# Engineering a minibinder against a Variovorax protein

The target was an aspartate/ornithine carbamoyltransferase carbamoyl-P binding domain-containing protein from Variovorax.

Target sequence: MQRPHRTASLERHRTRRDGFHADALIAVKGRAARGPTLGDPMPVMPVPSTLSPFSVGRASPDTGEAAVAAQRWLAAAERLRAAFRIGAAGHPLVGKNLAVLQPSGATEASPLQCAATDLGARVAQVRLGEPPPTAADFAHIARMLGRFYDAIDASRLPQDAAAELQKHAGVPVYRGLGDGDHPVRALAAHMARQAGSDGDDLRFVLQALLVRTMT

Starting binder sequence: MSDLEDAFDDFVDYALNDPDYTDAARQFFRDFIENSDLEAIIEFLEALERARRRSDDDGDGFEDFVRYFLRFGSDPADFPRFLEEFYRRRGRRR

Computed backbone of the complex, before any changes:
Amino acid sequence: MQRPHRTASLERHRTRRDGFHADALIAVKGRAARGPTLGDPMPVMPVPSTLSPFSVGRASPDTGEAAVAAQRWLAAAERLRAAFRIGAAGHPLVGKNLAVLQPSGATEASPLQCAATDLGARVAQVRLGEPPPTAADFAHIARMLGRFYDAIDASRLPQDAAAELQKHAGVPVYRGLGDGDHPVRALAAHMARQAGSDGDDLRFVLQALLVRTMT
Amino acid sequence: MSDLEDAFDDFVDYALNDPDYTDAARQFFRDFIENSDLEAIIEFLEALERARRRSDDDGDGFEDFVRYFLRFGSDPADFPRFLEEFYRRRGRRR
Repeated sequence: MQRPHRTASLERHRTRRDGFHADALIAVKGRAARGPTLGDPMPVMPVPSTLSPFSVGRASPDTGEAAVAAQRWLAAAERLRAAFRIGAAGHPLVGKNLAVLQPSGATEASPLQCAATDLGARVAQVRLGEPPPTAADFAHIARMLGRFYDAIDASRLPQDAAAELQKHAGVPVYRGLGDGDHPVRALAAHMARQAGSDGDDLRFVLQALLVRTMT
Repeated sequence: MSDLEDAFDDFVDYALNDPDYTDAARQFFRDFIENSDLEAIIEFLEALERARRRSDDDGDGFEDFVRYFLRFGSDPADFPRFLEEFYRRRGRRR
């Protein structure tokens, strides 16, 4: 089973009570002629230039695919936010291990680390030494990390080092999440404009990313 | 296909194929990775390649060394000492 089809919107609707069966059948038949073109069905999201392959390498020339992918990502983040607010957030990353590669001069925990920890993942810091490793060294490290971790956060590495890791790891590698033009920023900004936002929406966008790639 | 990659693949296969050691081996290597920098990790991989080559040359099983290290090793920095002790005790002390 390569790619589980996400049915991310299945929990948005409640079954109606006693009239559901008859009304739903009638509504489906009676509403089939409803206009197929509603106003603005999809938001316009910019195509990212610094994403990891699962987010950027699929940023195809077809803007329709990018819009659908962005809408699915947004919907997943919105469901995570709704669940969190009613205390129904789960821990879908229990048993998962995330490696975070840090250059010398370590920084504080990233938003991605926090997002993963909140979902039950174990996060490990991996320090990079002072002379930058060779490409061959990165290949060896990537293979080792891929055998023991479910994903690698390379957001704090130079893009060429992160690309080398991605070639060999065999697990998701997150790149460029701190860049201002990364699509996570646009999605978080969109959610922040929604009624009821608490201003913590980057968390849920990152959690949607983690769940999609680590499960 | 470097000898270093082959040694690592064999090491992991032996460590993770034994159900009595699989969880311990995973935790040991995650702990090693978390307490090391990249240079130390590369030095470990190079020492592992030397151990594999030595085992093949002497007819000793690299798998037996892996089990010995996982059982008695608590600090990857001691890997060269464990390598020398393994061959001294196993091959020379009959």

All structures and changes in binding were computational predictions rather than measurements.

## Design 1: Position 13

The binder was mutated from D to E at position 13, where the aspartate in helix 1 formed a salt bridge with target R147. The design ranked about the same, and the starting binder remained the parent sequence. E13 made no steady target contact, but the pose shifted and binder L16 met target F148, perhaps offsetting the lost bridge.

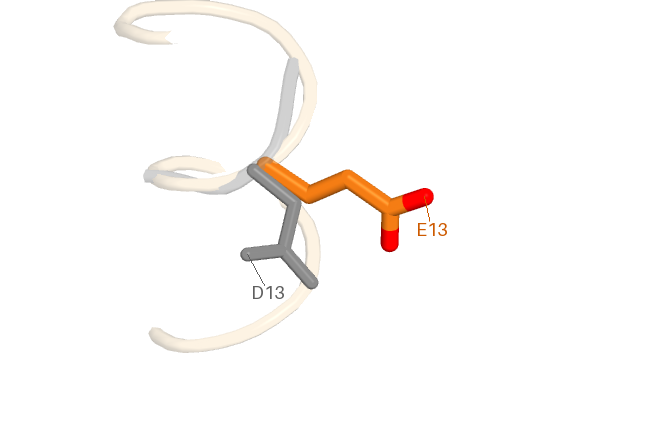
D to E at position 13, with the old side chain gray and the new one orange; target residues, blue in other close-ups, were too distant to draw. Throughout, dashed lines are the polar contacts of just the one model drawn; the text follows the consensus of the predictions, so the two can differ.

## Design 2: Positions 5 and 16

Helix 1 received E to D at position 5 and L to E at position 16. E5 had rested against target H140 and formed a salt bridge with target R143, while L16 only grazed target R147.

Predicted affinity was higher, and both mutations entered the parent sequence. D5 kept the bridge and added a hydrogen bond to H140, while E16 formed a salt bridge with R147. Well-placed carboxylates probably suited this basic target helix, although either mutation could have supplied the gain.

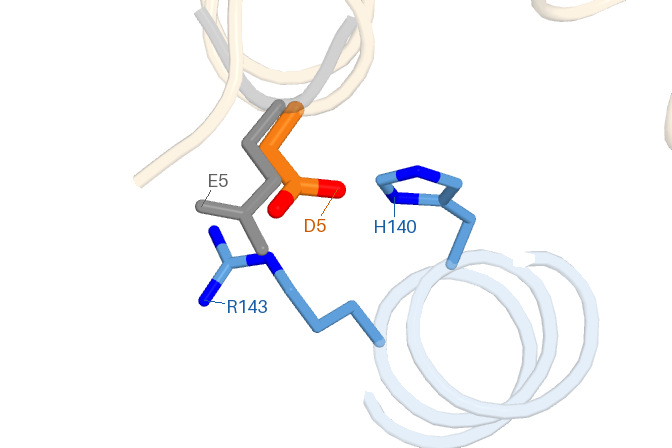
E to D at position 5, beside target H140 and R143.

## Design 3: Positions 39 and 43

This design combined E to N at position 39 with E to D at position 43, both in helix 3. E39 had brushed target E130, and E43 had no steady partner on the target.

It ranked far higher and became the parent sequence. N39 hydrogen-bonded to the backbone of target P131 and lay against target P133, while D43 remained unengaged. An amide can donate a hydrogen bond to a backbone carbonyl, which a carboxylate cannot, and it avoids repelling E130. Position 39 therefore offered the likelier explanation, though it was not tested alone.

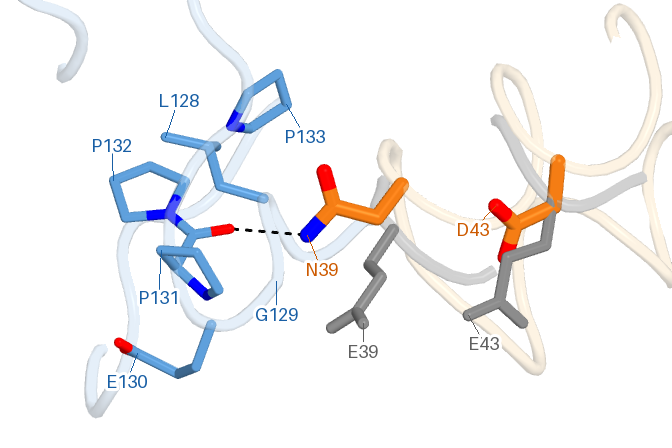
E to N at position 39 and E to D at position 43, with target residues L128 through P133.

## Design 4: Positions 17 and 30

The mutations were N to Y at position 17, outside the interface, and R to F at position 30, in helix 2. R30 had made hydrogen bonds with target N97, F148 and Y149, the latter two involving backbone atoms.

The design ranked worse and was discarded. Y17 found no target partner. F30 touched those same residues and target R122 but made no hydrogen bonds, suggesting that aromatic packing could not replace the polar network around arginine.

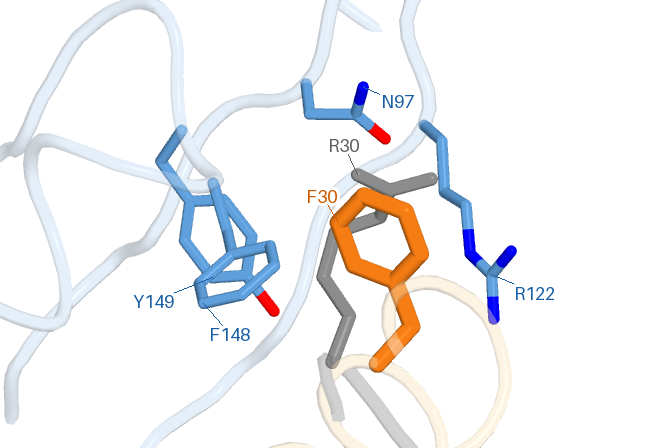
R to F at position 30, among target N97, R122, F148 and Y149.

## Design 5: Positions 16 and 62

E to L at position 16 was paired with F to L at position 62. E16 had bridged to target R147, whereas F62, in helix 4, lay outside the interface.

Predicted affinity was lower, so the parent sequence stood. L16 leaned against target F148, and L62 made no steady target contact. A nonpolar contact seemed a poor exchange for the salt bridge, although position 62 might also have affected the fold.

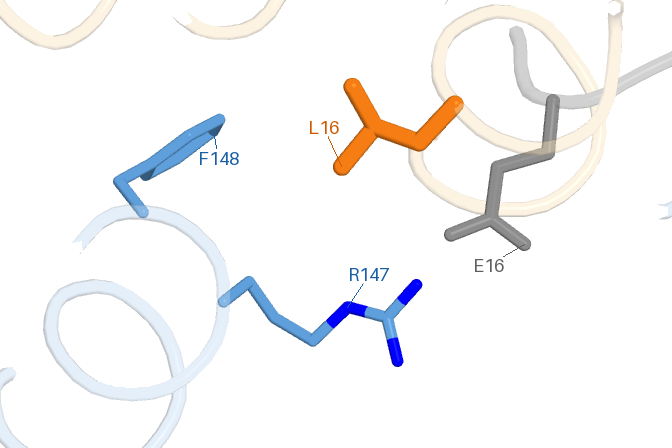
E to L at position 16, near target R147 and F148.

## Design 6: Positions 4 and 39

Next came L to E at position 4, in helix 1, and N to T at position 39. L4 had covered target H140, and N39 had engaged target P131 and P133.

This pair ranked far lower and was dropped. E4 lost steady contact, while T39 only skimmed the target loop, without the hydrogen bond to P131. Threonine may have been too short to reach, and glutamate too polar to replace leucine.

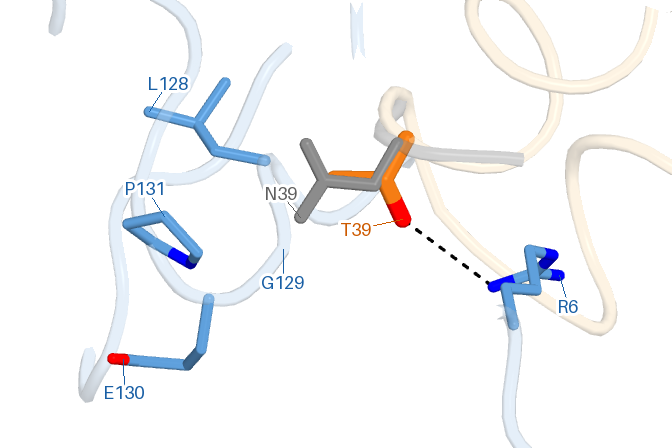
N to T at position 39, with target R6 and L128 through P131.

## Design 7: Positions 16 and 39

E to L at position 16 and N to E at position 39 restored two starting residues. In the parent sequence, these positions bonded to target R147 and the target P131 backbone, respectively.

Predicted affinity was far lower, and neither mutation was kept. L16 made only glancing contacts, and E39 had no steady ones. The drop exceeded that of design 5, which also carried L16, adding indirect evidence for the importance of N39.

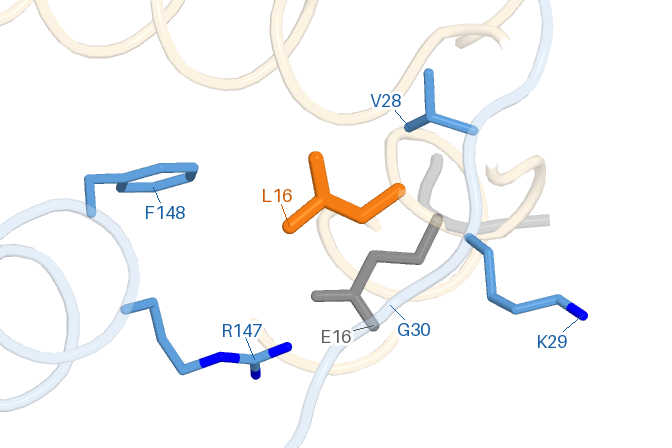
E to L at position 16, with target residues including R147 and F148.

## Design 8: Positions 29 and 44

Two aromatic residues were replaced: F to L at position 29, in helix 2, and F to M at position 44, in helix 3. Their rings had contacted target F148 and M144, respectively.

The design ranked lower and was set aside. L29 still reached F148, but M44 scarcely met M144, and binder R30 lost its hydrogen bonds to target N97 and F148. The rings may have both covered nonpolar surface and steadied the pose.

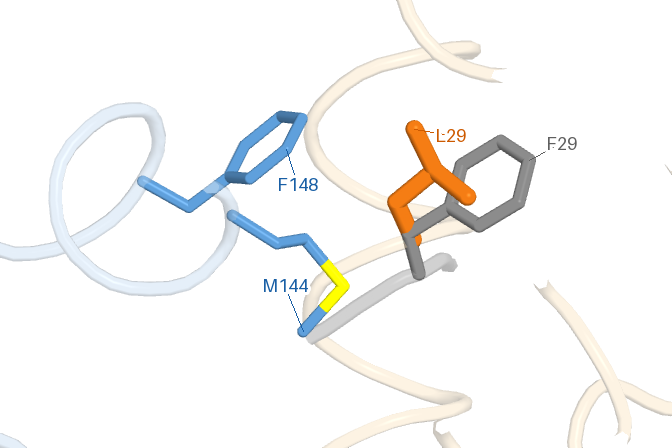
F to L at position 29, beside target M144 and F148.

## Design 9: Positions 18 and 45

D to G at position 18 altered a loop outside the interface. It accompanied L to E at position 45, where the helix 3 leucine lay against target H140 and M144.

The result ranked far worse, leaving the parent sequence unchanged. G18 made no steady target contact. E45 retained both neighbors, but the salt bridges from binder D9 to target R143 and from binder E16 to target R147 disappeared. Placing a charge against methionine was probably costly, and glycine may also have loosened the loop.

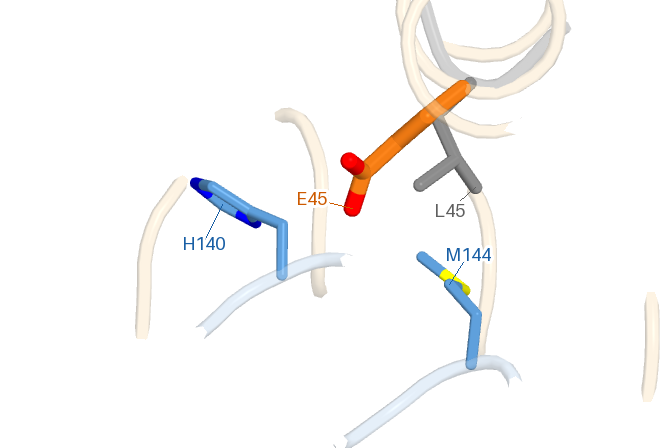
L to E at position 45, with target H140 and M144.

## Design 10: Positions 4 and 44

This design carried L to R at position 4 and F to Q at position 44. L4 had touched target H140, and F44 had touched target M144.

It ranked far lower and was rejected. Neither new residue held a target contact, and the binder adopted a different pose. Together with design 6, this suggested that position 4 favored a nonpolar side chain over either charge, though both designs included a second mutation.

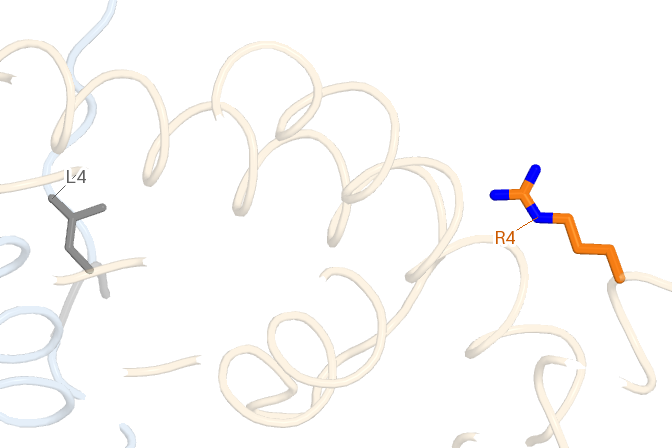
L to R at position 4, with no target residue near enough to draw.

## Design 11: Positions 37 and 38

At the entrance to helix 3, D to E at position 37 accompanied L to I at position 38. D37 had contacted target R127 and G129. L38 had nestled among target L101, V126, L128, P133, F138 and I141, with a backbone-to-backbone hydrogen bond to R127.

Predicted affinity was lower, and the parent sequence was retained. E37 kept the same neighbors. I38 preserved the hydrogen bond but lost L101, V126 and F138. Isoleucine branches closer to the backbone than leucine and probably fitted this pocket less well.

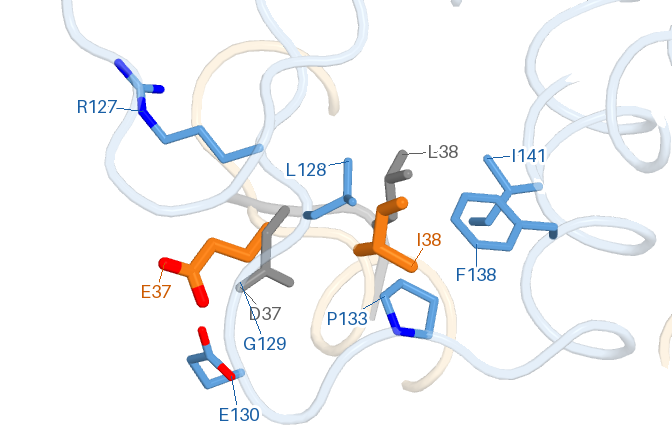
D to E at position 37 and L to I at position 38, with target residues including R127, L128, P133, F138 and I141.

## Design 12: Position 29

A single mutation, F to A at position 29, removed the ring that lay against target F148. The design ranked worse and was not carried forward. A29 still touched F148, but a methyl group offers much less surface. As with leucine in design 8, keeping the contact apparently did not replace the broader aromatic packing.

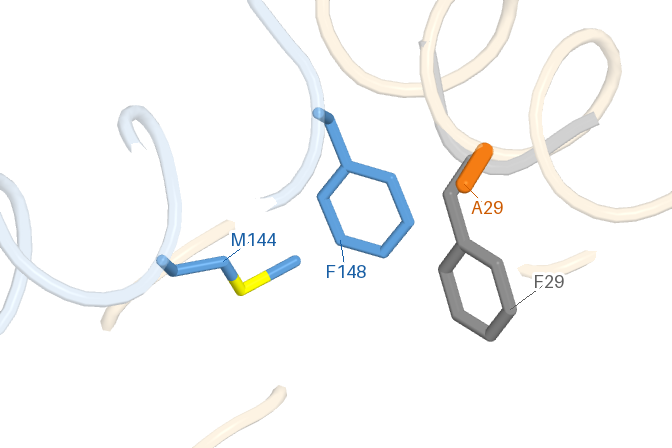
F to A at position 29, near target M144 and F148.

## Design 13: Positions 9 and 16

Helix 1 received D to H at position 9 and E to D at position 16. The original acids had formed salt bridges with target R143 and R147, respectively.

The combination ranked lower and was discarded. H9 had no steady partner, while D16 kept its bridge and binder R26 approached the like-charged R147. Loss of the D9 bridge was a plausible cause, although shortening residue 16 could have contributed.

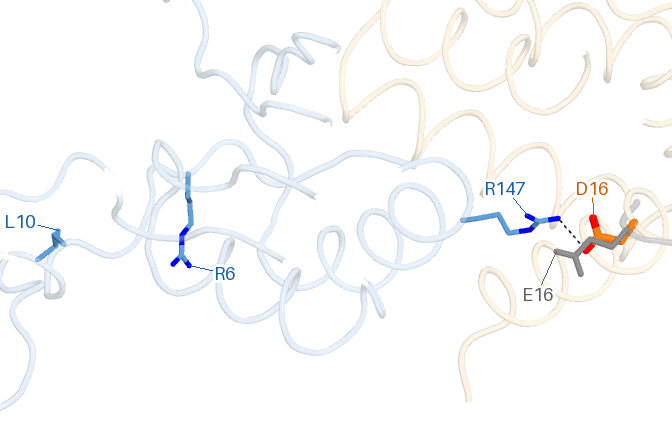
E to D at position 16, with target R6, L10 and R147.

## Design 14: Positions 9 and 26

The mutations were D to W at position 9 and R to F at position 26. D9 had paired with target R143, and R26, in helix 2, had rested on target F148.

Predicted affinity was far lower, so both were dropped. F26 still met F148, but W9 made no steady contact, and binder R30 lost its backbone hydrogen bond with target Y149. The result again suggested a preference for an acid at position 9, without isolating it.

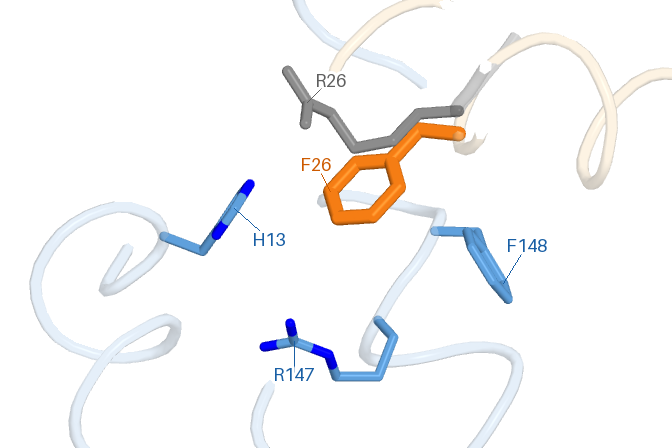
R to F at position 26, with target H13, R147 and F148.

## Design 15: Position 30

R to S at position 30 shortened the residue that engaged target N97, F148 and Y149. This design ranked lower, and arginine stayed. S30 made no steady target contact, and binder I33 and I41 both lost touch with target L145. Considered with design 4, this implied that the site needed both reach and hydrogen bonding.

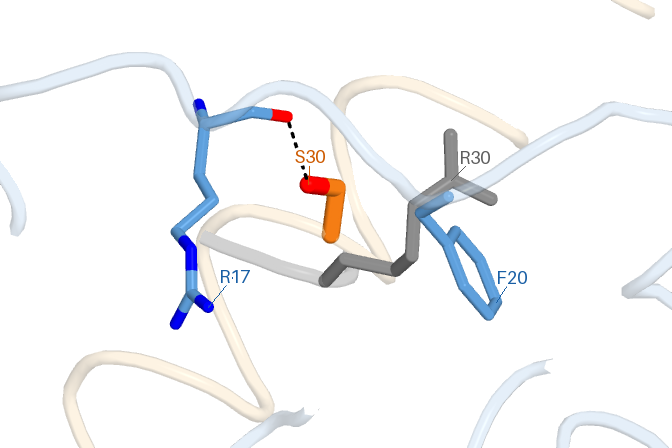
R to S at position 30, with target R17 and F20.

## Design 16: Position 50

R to D at position 50 reversed the charge of a helix 3 residue with no steady target contact. The design ranked higher and became the parent sequence. The pose shifted, but D50 also lacked a target partner, so direct contacts did not explain the gain. A more negative binder might have better complemented the target's arginine-rich surface.

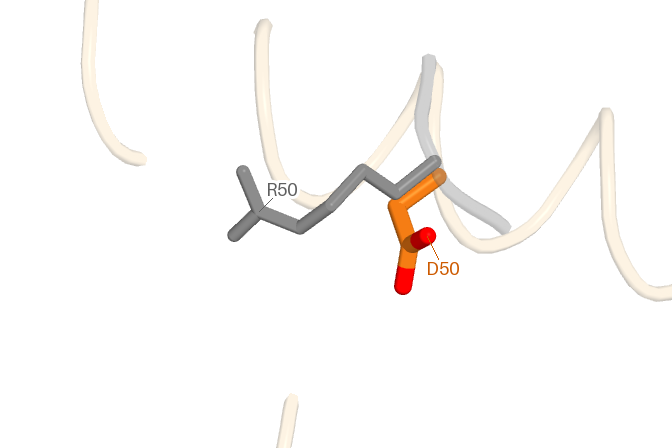
R to D at position 50, with no target residue close enough to show.

## What the predictions favored

Design 16 was the best overall and ranked far higher than the starting binder. It carried E to D at position 5, L to E at position 16, E to N at position 39, E to D at position 43 and R to D at position 50.

Final binder sequence: MSDLDDAFDDFVDYAENDPDYTDAARQFFRDFIENSDLNAIIDFLEALEDARRRSDDDGDGFEDFVRYFLRFGSDPADFPRFLEEFYRRRGRRR

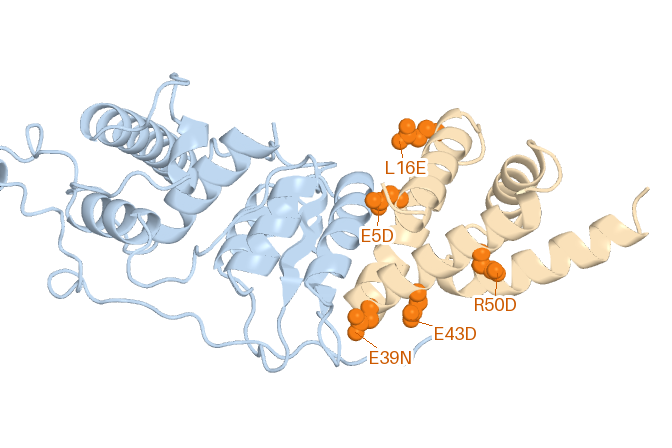
The final complex, with the target pale blue, the binder pale orange and the mutated side chains as orange spheres.

The predictions favored a nonpolar center. Binder L38 filled the pocket beside target F138, binder F29 met target F148, and binder I33, I41 and F44 gathered around target M144. Binder L4 and L45 covered target H140.

Around this center, they favored acids at binder positions 5, 9 and 16, facing target R143 and R147. They also favored a long hydrogen-bond donor at position 30 and asparagine at position 39, facing the target P131 backbone. Single mutations supported F29, R30 and the noncontacting D50, while the other preferences were inferred from paired mutations or contacts alone.

The changes to avoid, judged by predicted affinity, were charges at positions 4 and 45, loss of the rings at 29 and 44, isoleucine at 38, and substitutions that removed the salt bridges at 9 and 16 or the hydrogen bonds at 30 and 39.